The target is RNA 2',3'-cyclic phosphodiesterase from Oceanobacillus, and its partner here is a helical minibinder of 81 residues.

Target sequence: MGNHYFIAVPLPDPIKQDLSRLQAKLKENLTYKQWPVSEDFHITLKFFGDLSDNKVHQLKEHLPEIQKQLAFSINVGKIGFFGDSKRPRVLWSGVEKTESLQSLYSAVEEIASACGIVKENRPYRPHITIAKNWLGEAKGEQIEQLAHMHNEQQIMKVDRIVLYQIFPQQRPKYHPVATFELKGDGDTGSAD

Starting binder: MEELREELIELYNSSDEEEVDKRFNQILNDGKYSVSEIISVILENISLDSEDKKYLMTLKKQGEKGKDALKKFFHSLIYDA

This is the structural model for those sequences.
Amino acid sequence: MGNHYFIAVPLPDPIKQDLSRLQAKLKENLTYKQWPVSEDFHITLKFFGDLSDNKVHQLKEHLPEIQKQLAFSINVGKIGFFGDSKRPRVLWSGVEKTESLQSLYSAVEEIASACGIVKENRPYRPHITIAKNWLGEAKGEQIEQLAHMHNEQQIMKVDRIVLYQIFPQQRPKYHPVATFELKGDGDTGSAD
Amino acid sequence: MEELREELIELYNSSDEEEVDKRFNQILNDGKYSVSEIISVILENISLDSEDKKYLMTLKKQGEKGKDALKKFFHSLIYDA
């Protein structure tokens, strides 16, 4: 069963719709094993993998501490990839790593650490996966050409984080378990 | 080593992340291959960018002490953390 969890920023519907349209265009020329459905698009903050029910409970108890963070905006867009440039393992839409996003990431790491979960040692690389597990022939120039054709960015608001459970045999496969709202601009700016 | 290579490539390309997690954990714990050997096969056969390669080289130097970190790393490749 799905005992795997992660924390992520969900995307607003207009961004998900744009990413789905981008996927449709990319599928014309590229073959990947997995193309996330619209409901599964996200920006990962921390991947946990397998967690016991007790750890999930502890996370749910401590994650409300994130709600003191102020909501903020980021730029998303521009095609990039992880892996060999001739056979990229993952295609993604870019995510600007602002000071606020880095702070949110770090806060999640600290909360998880307080629950006994080991911190990530690698640098944070925020992104939105749009395809994974390359199946095509190596054609590095196709990826470069597609990146040039699809380099626009959009602004999105980061106003909450979600603890997701993974059900690998379902579509969509990422199911919200708990949602934590950040402080809105109205909470600090207009309500004296 | 050919058996390890084939199994790791199959796991890397699988869409069943939960089964991959189970099978990779078995590879790590059955004693047939050292952590260093597993890392070497990953480096030689799986599509990685330079940051991930550098990280794996760091884990390789840790020997068996790097087992838990290797487990987390492989899971993140599959789940795209």

The site lies across several of the target's strands, which present aromatic side chains such as F47 and F82 beside polar ones such as H4 and T44. It is also rich in positive charge, from R89, R122, R125, K132 and K173. All structures here are computed, and every effect on binding is a prediction, not a measurement. Each variant is compared with the reference, the best design up to that point.

## Position 12

Q: What happens when helix 1 of the binder changes from Y to D at position 12?

A: The variant outperforms the starting design in silico and becomes the reference. The tyrosine rests against the target's R89, whereas the aspartate forms a salt bridge with it. A complementary charge probably suits this arginine better than an aromatic ring does.

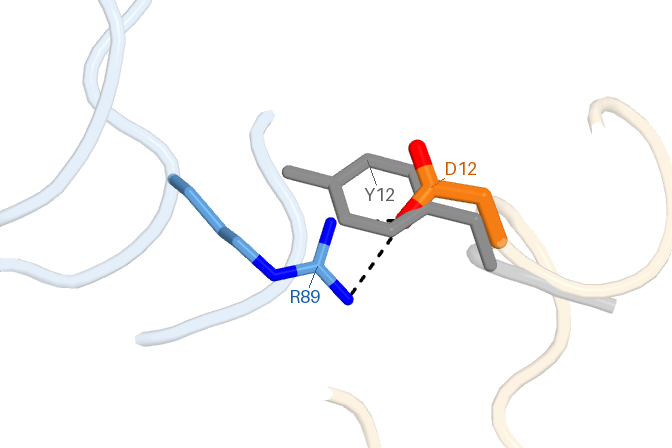
Y to D at position 12 beside target R89, with the old side chain gray, the new one orange and the target's residues blue. These views use one predicted model apiece and draw its polar contacts as dashes; a bond that most other predictions lack is treated as absent in the text.

## Positions 47 and 76

Q: How do two amides fare, S to N at position 47 and S to Q at position 76?

A: Together they outperform the reference in silico, and both are kept. Like the serines, N47 hydrogen-bonds from its loop to the backbone of target D84 and R87, while Q76 in helix 5 touches target F47 and hydrogen-bonds to R122. Elsewhere the binder gains contacts with K33, F82 and R125 and loses backbone hydrogen bonds to K132 and N133. Longer side chains may let it settle differently, but neither mutation can be credited alone.

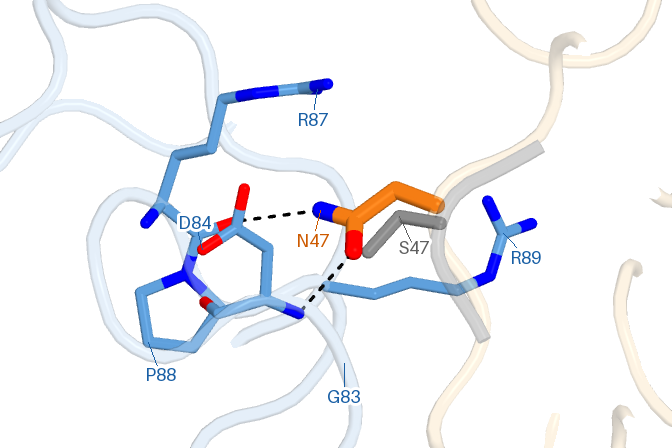
S to N at position 47, with target G83, D84, R87, P88 and R89.

## Position 81

Q: What comes of removing a methyl group from the binder's last residue, A to G at position 81?

A: Glycine outperforms alanine in silico and is carried forward. Alanine lies against target F6 and F47, with a backbone hydrogen bond to T44; glycine only grazes a patch that includes T129 and K132. These diminished contacts do not explain the gain, though a more flexible chain end might help neighboring residues fit.

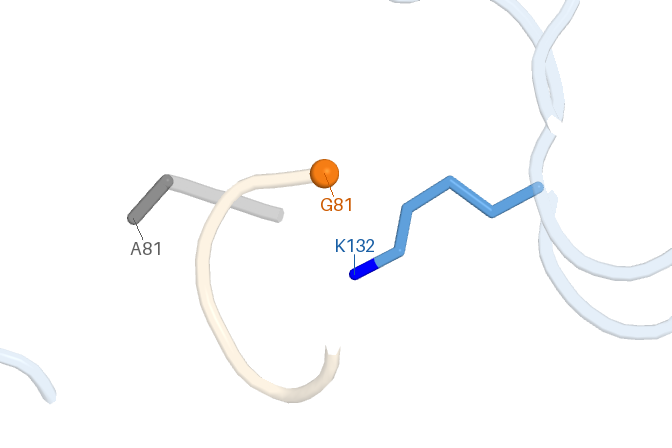
A to G at position 81 near target K132, with the old binder overlaid on the new pose.

## Position 81 again

Q: And a large ring in the same place, G to Y at position 81?

A: This variant is about level with the reference in silico, so glycine stays. Where glycine makes little contact, tyrosine hydrogen-bonds to target R125 and, through its backbone, to T129. The added bonds bring no net benefit, yet the ring is tolerated, so small size alone cannot explain glycine's advantage over alanine.

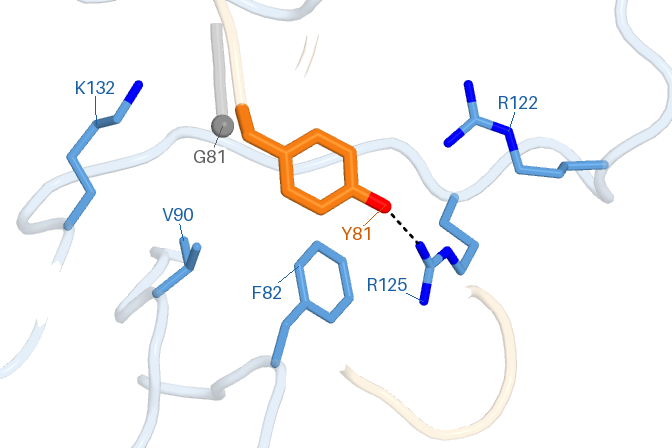
G to Y at position 81, among target F82, V90, R122, R125 and K132.

## Positions 49 and 80

Q: Suppose two acids are replaced, D to S at position 49 and D to Y at position 80. What follows?

A: The variant underperforms in silico by a wide margin and is dropped. Loop residue 49 still touches target F82 but loses its salt bridge to R125. In helix 5, D80 hydrogen-bonds to target H42 and T44, whereas tyrosine only presses against F6, H42 and F47. A bulky ring is probably a poor substitute for a carboxylate among these polar groups, although either mutation could be responsible.

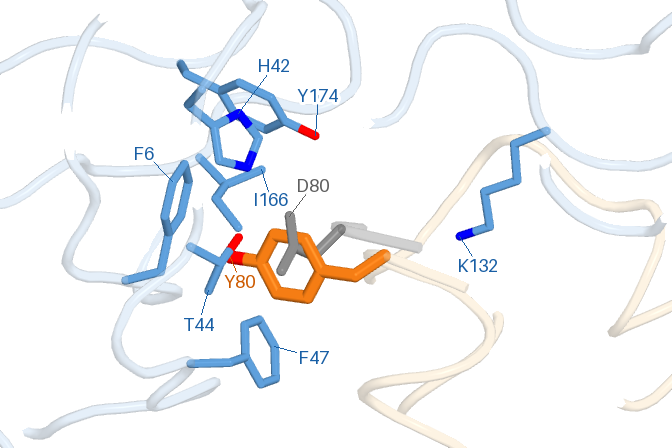
D to Y at position 80, with target residues including F6, H42, T44 and F47.

## Position 79

Q: What does a larger aromatic in helix 5 do, Y to W at position 79?

A: Tryptophan underperforms in silico, and the reference keeps tyrosine. Both rings nestle against target H4, F47, I166 and P168, but the residue's backbone hydrogen bond moves from Y174 to K132, and binder K72 loses its contacts with F47. The larger ring may fit only by shifting the helix.

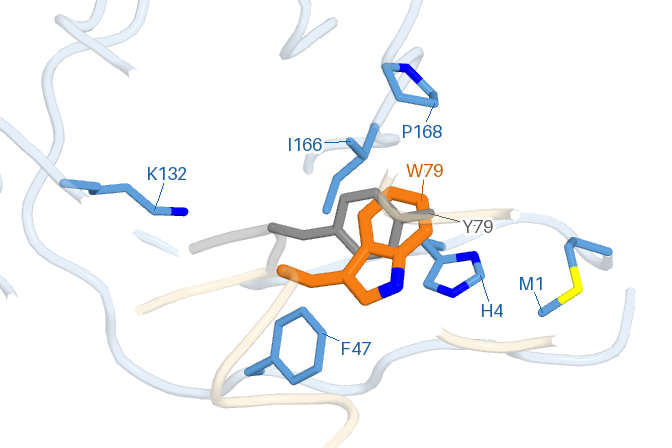
Y to W at position 79, with target residues including H4, F47, I166 and P168.

## Position 51

Q: Does reversing a charge in helix 4 matter, E to K at position 51?

A: In silico the variant underperforms the reference, so glutamate remains. Either side chain lies against target R125, with no salt bridge. The likely difference is electrostatic: lysine puts a positive charge beside an arginine.

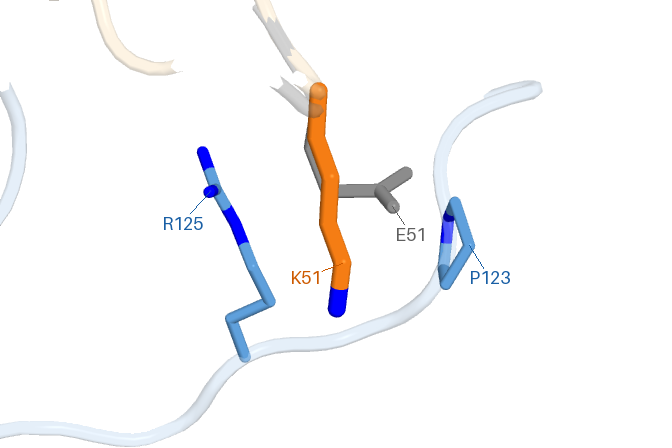
E to K at position 51, beside target P123 and R125.

## Positions 7 and 21

Q: What about trading two acids for hydrophobic residues, E to I at position 7 and D to V at position 21?

A: The pair outperforms the reference in silico, and both mutations are adopted. Position 7 in helix 1 has no lasting target contact in either form, and position 21 in helix 2 only brushes target H4 before and after. Binder L77 gains a contact with target R89, but the mutated residues' own contacts offer no explanation, and their effects cannot be separated.

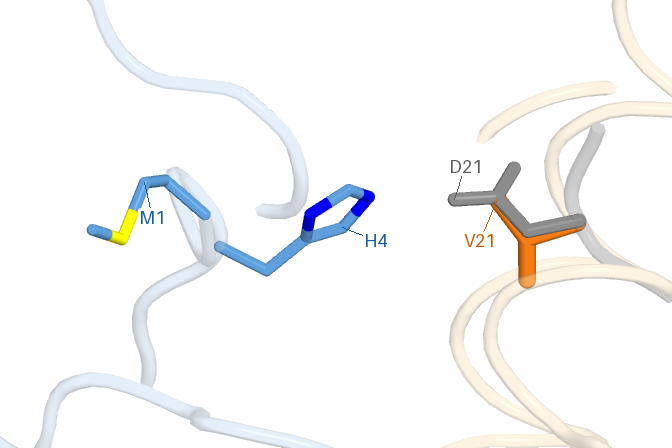
D to V at position 21, near target M1 and H4.

## Position 42

Q: How does the binder respond to a shorter side chain in helix 3, I to V at position 42?

A: It performs much like the reference in silico, and isoleucine is retained. Neither residue makes persistent contact with the target, and both are hydrophobic and branched, which may be why the exchange matters so little.

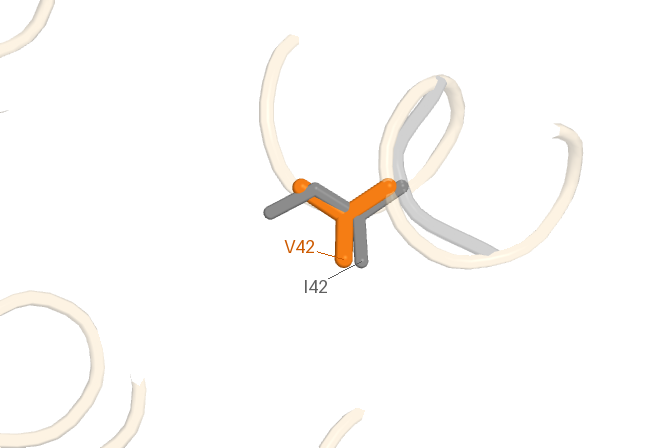
I to V at position 42, with no target residue close enough to draw.

## Positions 46 and 75

Q: What results from trimming two side chains, I to V at position 46 and H to A at position 75?

A: The result is roughly a tie in silico, and neither mutation is kept. Loop residue 46 skims target R89 in both forms. In helix 5, alanine preserves the contact with target F47 but gives up histidine's packing and hydrogen bond with H4, suggesting that these are dispensable here.

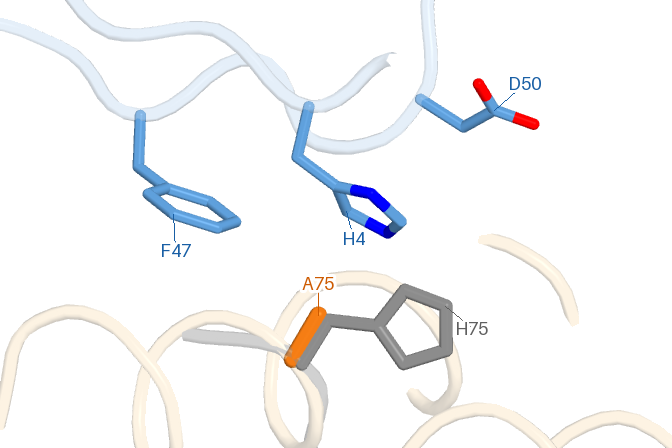
H to A at position 75, with target H4, F47 and D50.

## Positions 71 and 77

Q: Within helix 5, what is the effect of K to R at position 71 with L to A at position 77?

A: Performance in silico is essentially unchanged, and the reference stands. Neither basic residue at position 71 engages the target consistently. Leucine leans on target R89, while alanine scarcely reaches R89 or K132. New contacts elsewhere, from binder N47 to target D84 and from binder G81 to target H127, may compensate.

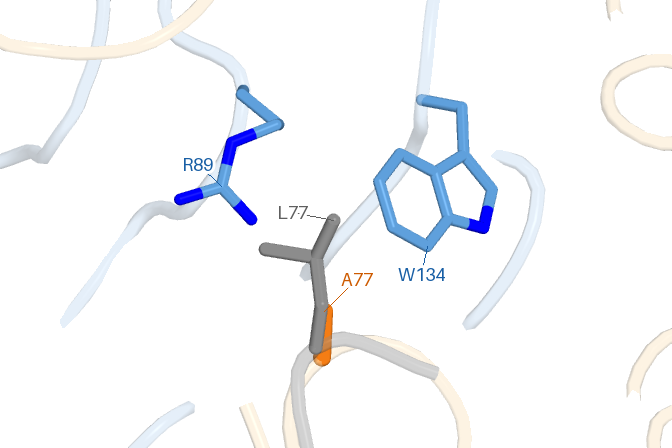
L to A at position 77, near target R89 and W134.

## Positions 52 and 77

Q: What if two side chains grow, D to E at position 52 and L to F at position 77?

A: The variant runs about even with the reference in silico and is set aside. Phenylalanine meets target R89 as leucine does. In helix 4, D52 forms salt bridges with target R122 and R125, whereas glutamate makes only glancing contact with R125. Perhaps the retained negative charge is enough without close pairing.

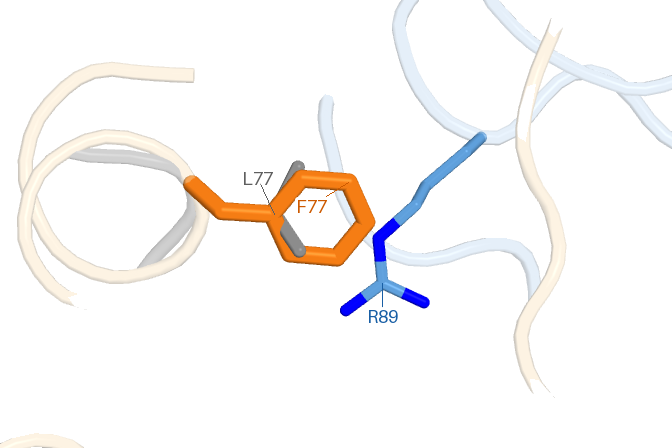
L to F at position 77, beside target R89.

## Position 22

Q: How does a charge reversal in helix 2 play out, K to E at position 22?

A: It makes no clear difference in silico, so lysine stays. Lysine has no stable partner on the target, while glutamate hydrogen-bonds to the backbone of target M1. Chain ends are often mobile, so a bond there may be worth little.

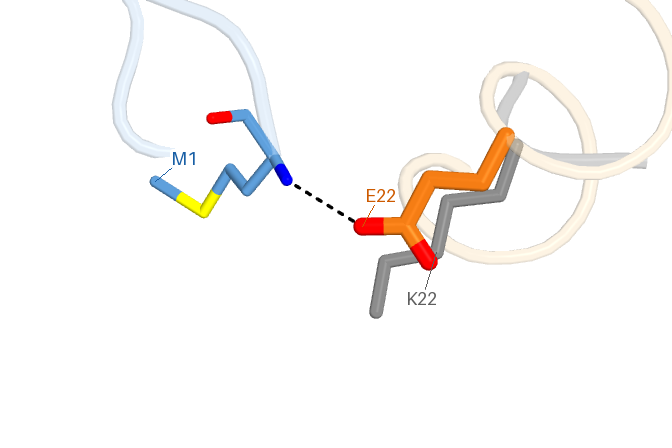
K to E at position 22, next to target M1.

## Positions 17 and 18

Q: What happens when neighboring acids in helix 2 become neutral, E to V at position 17 and E to N at position 18?

A: This variant underperforms the reference in silico and is discarded. Binder E17 forms salt bridges with target K132 and K173 and a hydrogen bond with Q34, while binder E18 touches P168 and hydrogen-bonds to Q169. Their replacements merely rest on P168, and binder D80 also loses its side-chain hydrogen bonds to H42 and T44. Removing negative charge near the lysines is a plausible cause, though neither mutation is tested alone.

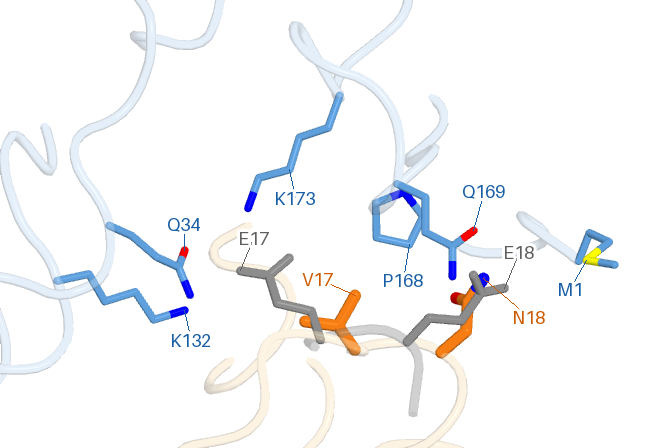
E to V at position 17 and E to N at position 18, with target residues including Q34, K132, P168, Q169 and K173.

## Position 17

Q: And a shorter acid, E to D at position 17?

A: Aspartate roughly matches glutamate in silico, leaving the reference as it is. It keeps the hydrogen bond to target Q34 and the salt bridge to K173 but loses the bridge to K132. Charge seems to matter more here than reaching both lysines.

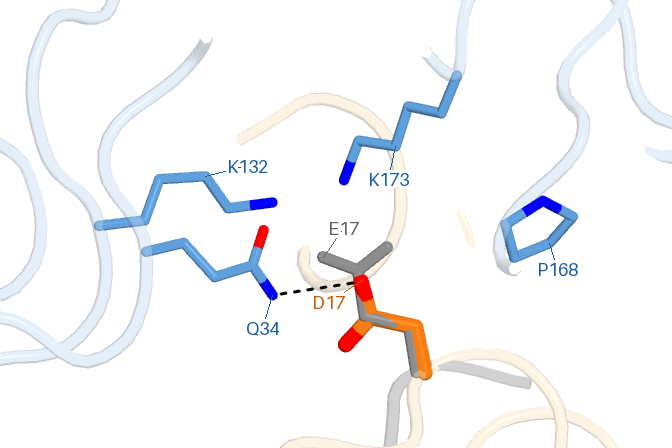
E to D at position 17, with target Q34, K132, P168 and K173.

## What the target wants

The best design overall, which far outperforms the start in silico, carries E to I at position 7, Y to D at position 12, D to V at position 21, S to N at position 47, S to Q at position 76 and A to G at position 81.

Final binder: MEELREILIELDNSSDEEEVVKRFNQILNDGKYSVSEIISVILENINLDSEDKKYLMTLKKQGEKGKDALKKFFHQLIYDG

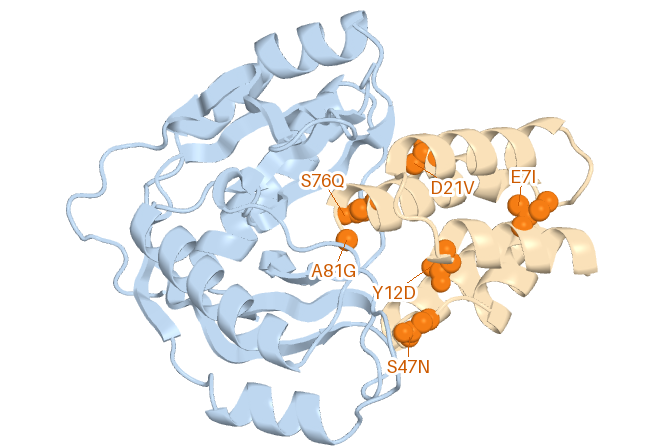
The final complex, with the target pale blue, the binder pale orange and the side chains that differ from the start as orange spheres.

The predictions favor acids facing the target's basic residues: binder position 12 at R89, position 51 at R125 and, less certainly, position 17 at K173 and position 49 at R125. In helix 5 they favor tyrosine at position 79, against target H4, F47, I166 and P168, and probably aspartate at position 80, bonded to H42 and T44. Amides at binder positions 47 and 76 are favored as a pair, as are hydrophobic residues at 7 and 21. At position 81, glycine does better than alanine and about as well as tyrosine.

The models argue against lysine at position 51, tryptophan at 79, and removing both acids at 17 and 18 or at 49 and 80. Positions 22, 42, 46, 52, 71, 75 and 77 tolerate the mutations tried, and an extra hydrogen bond does not by itself ensure stronger predicted binding.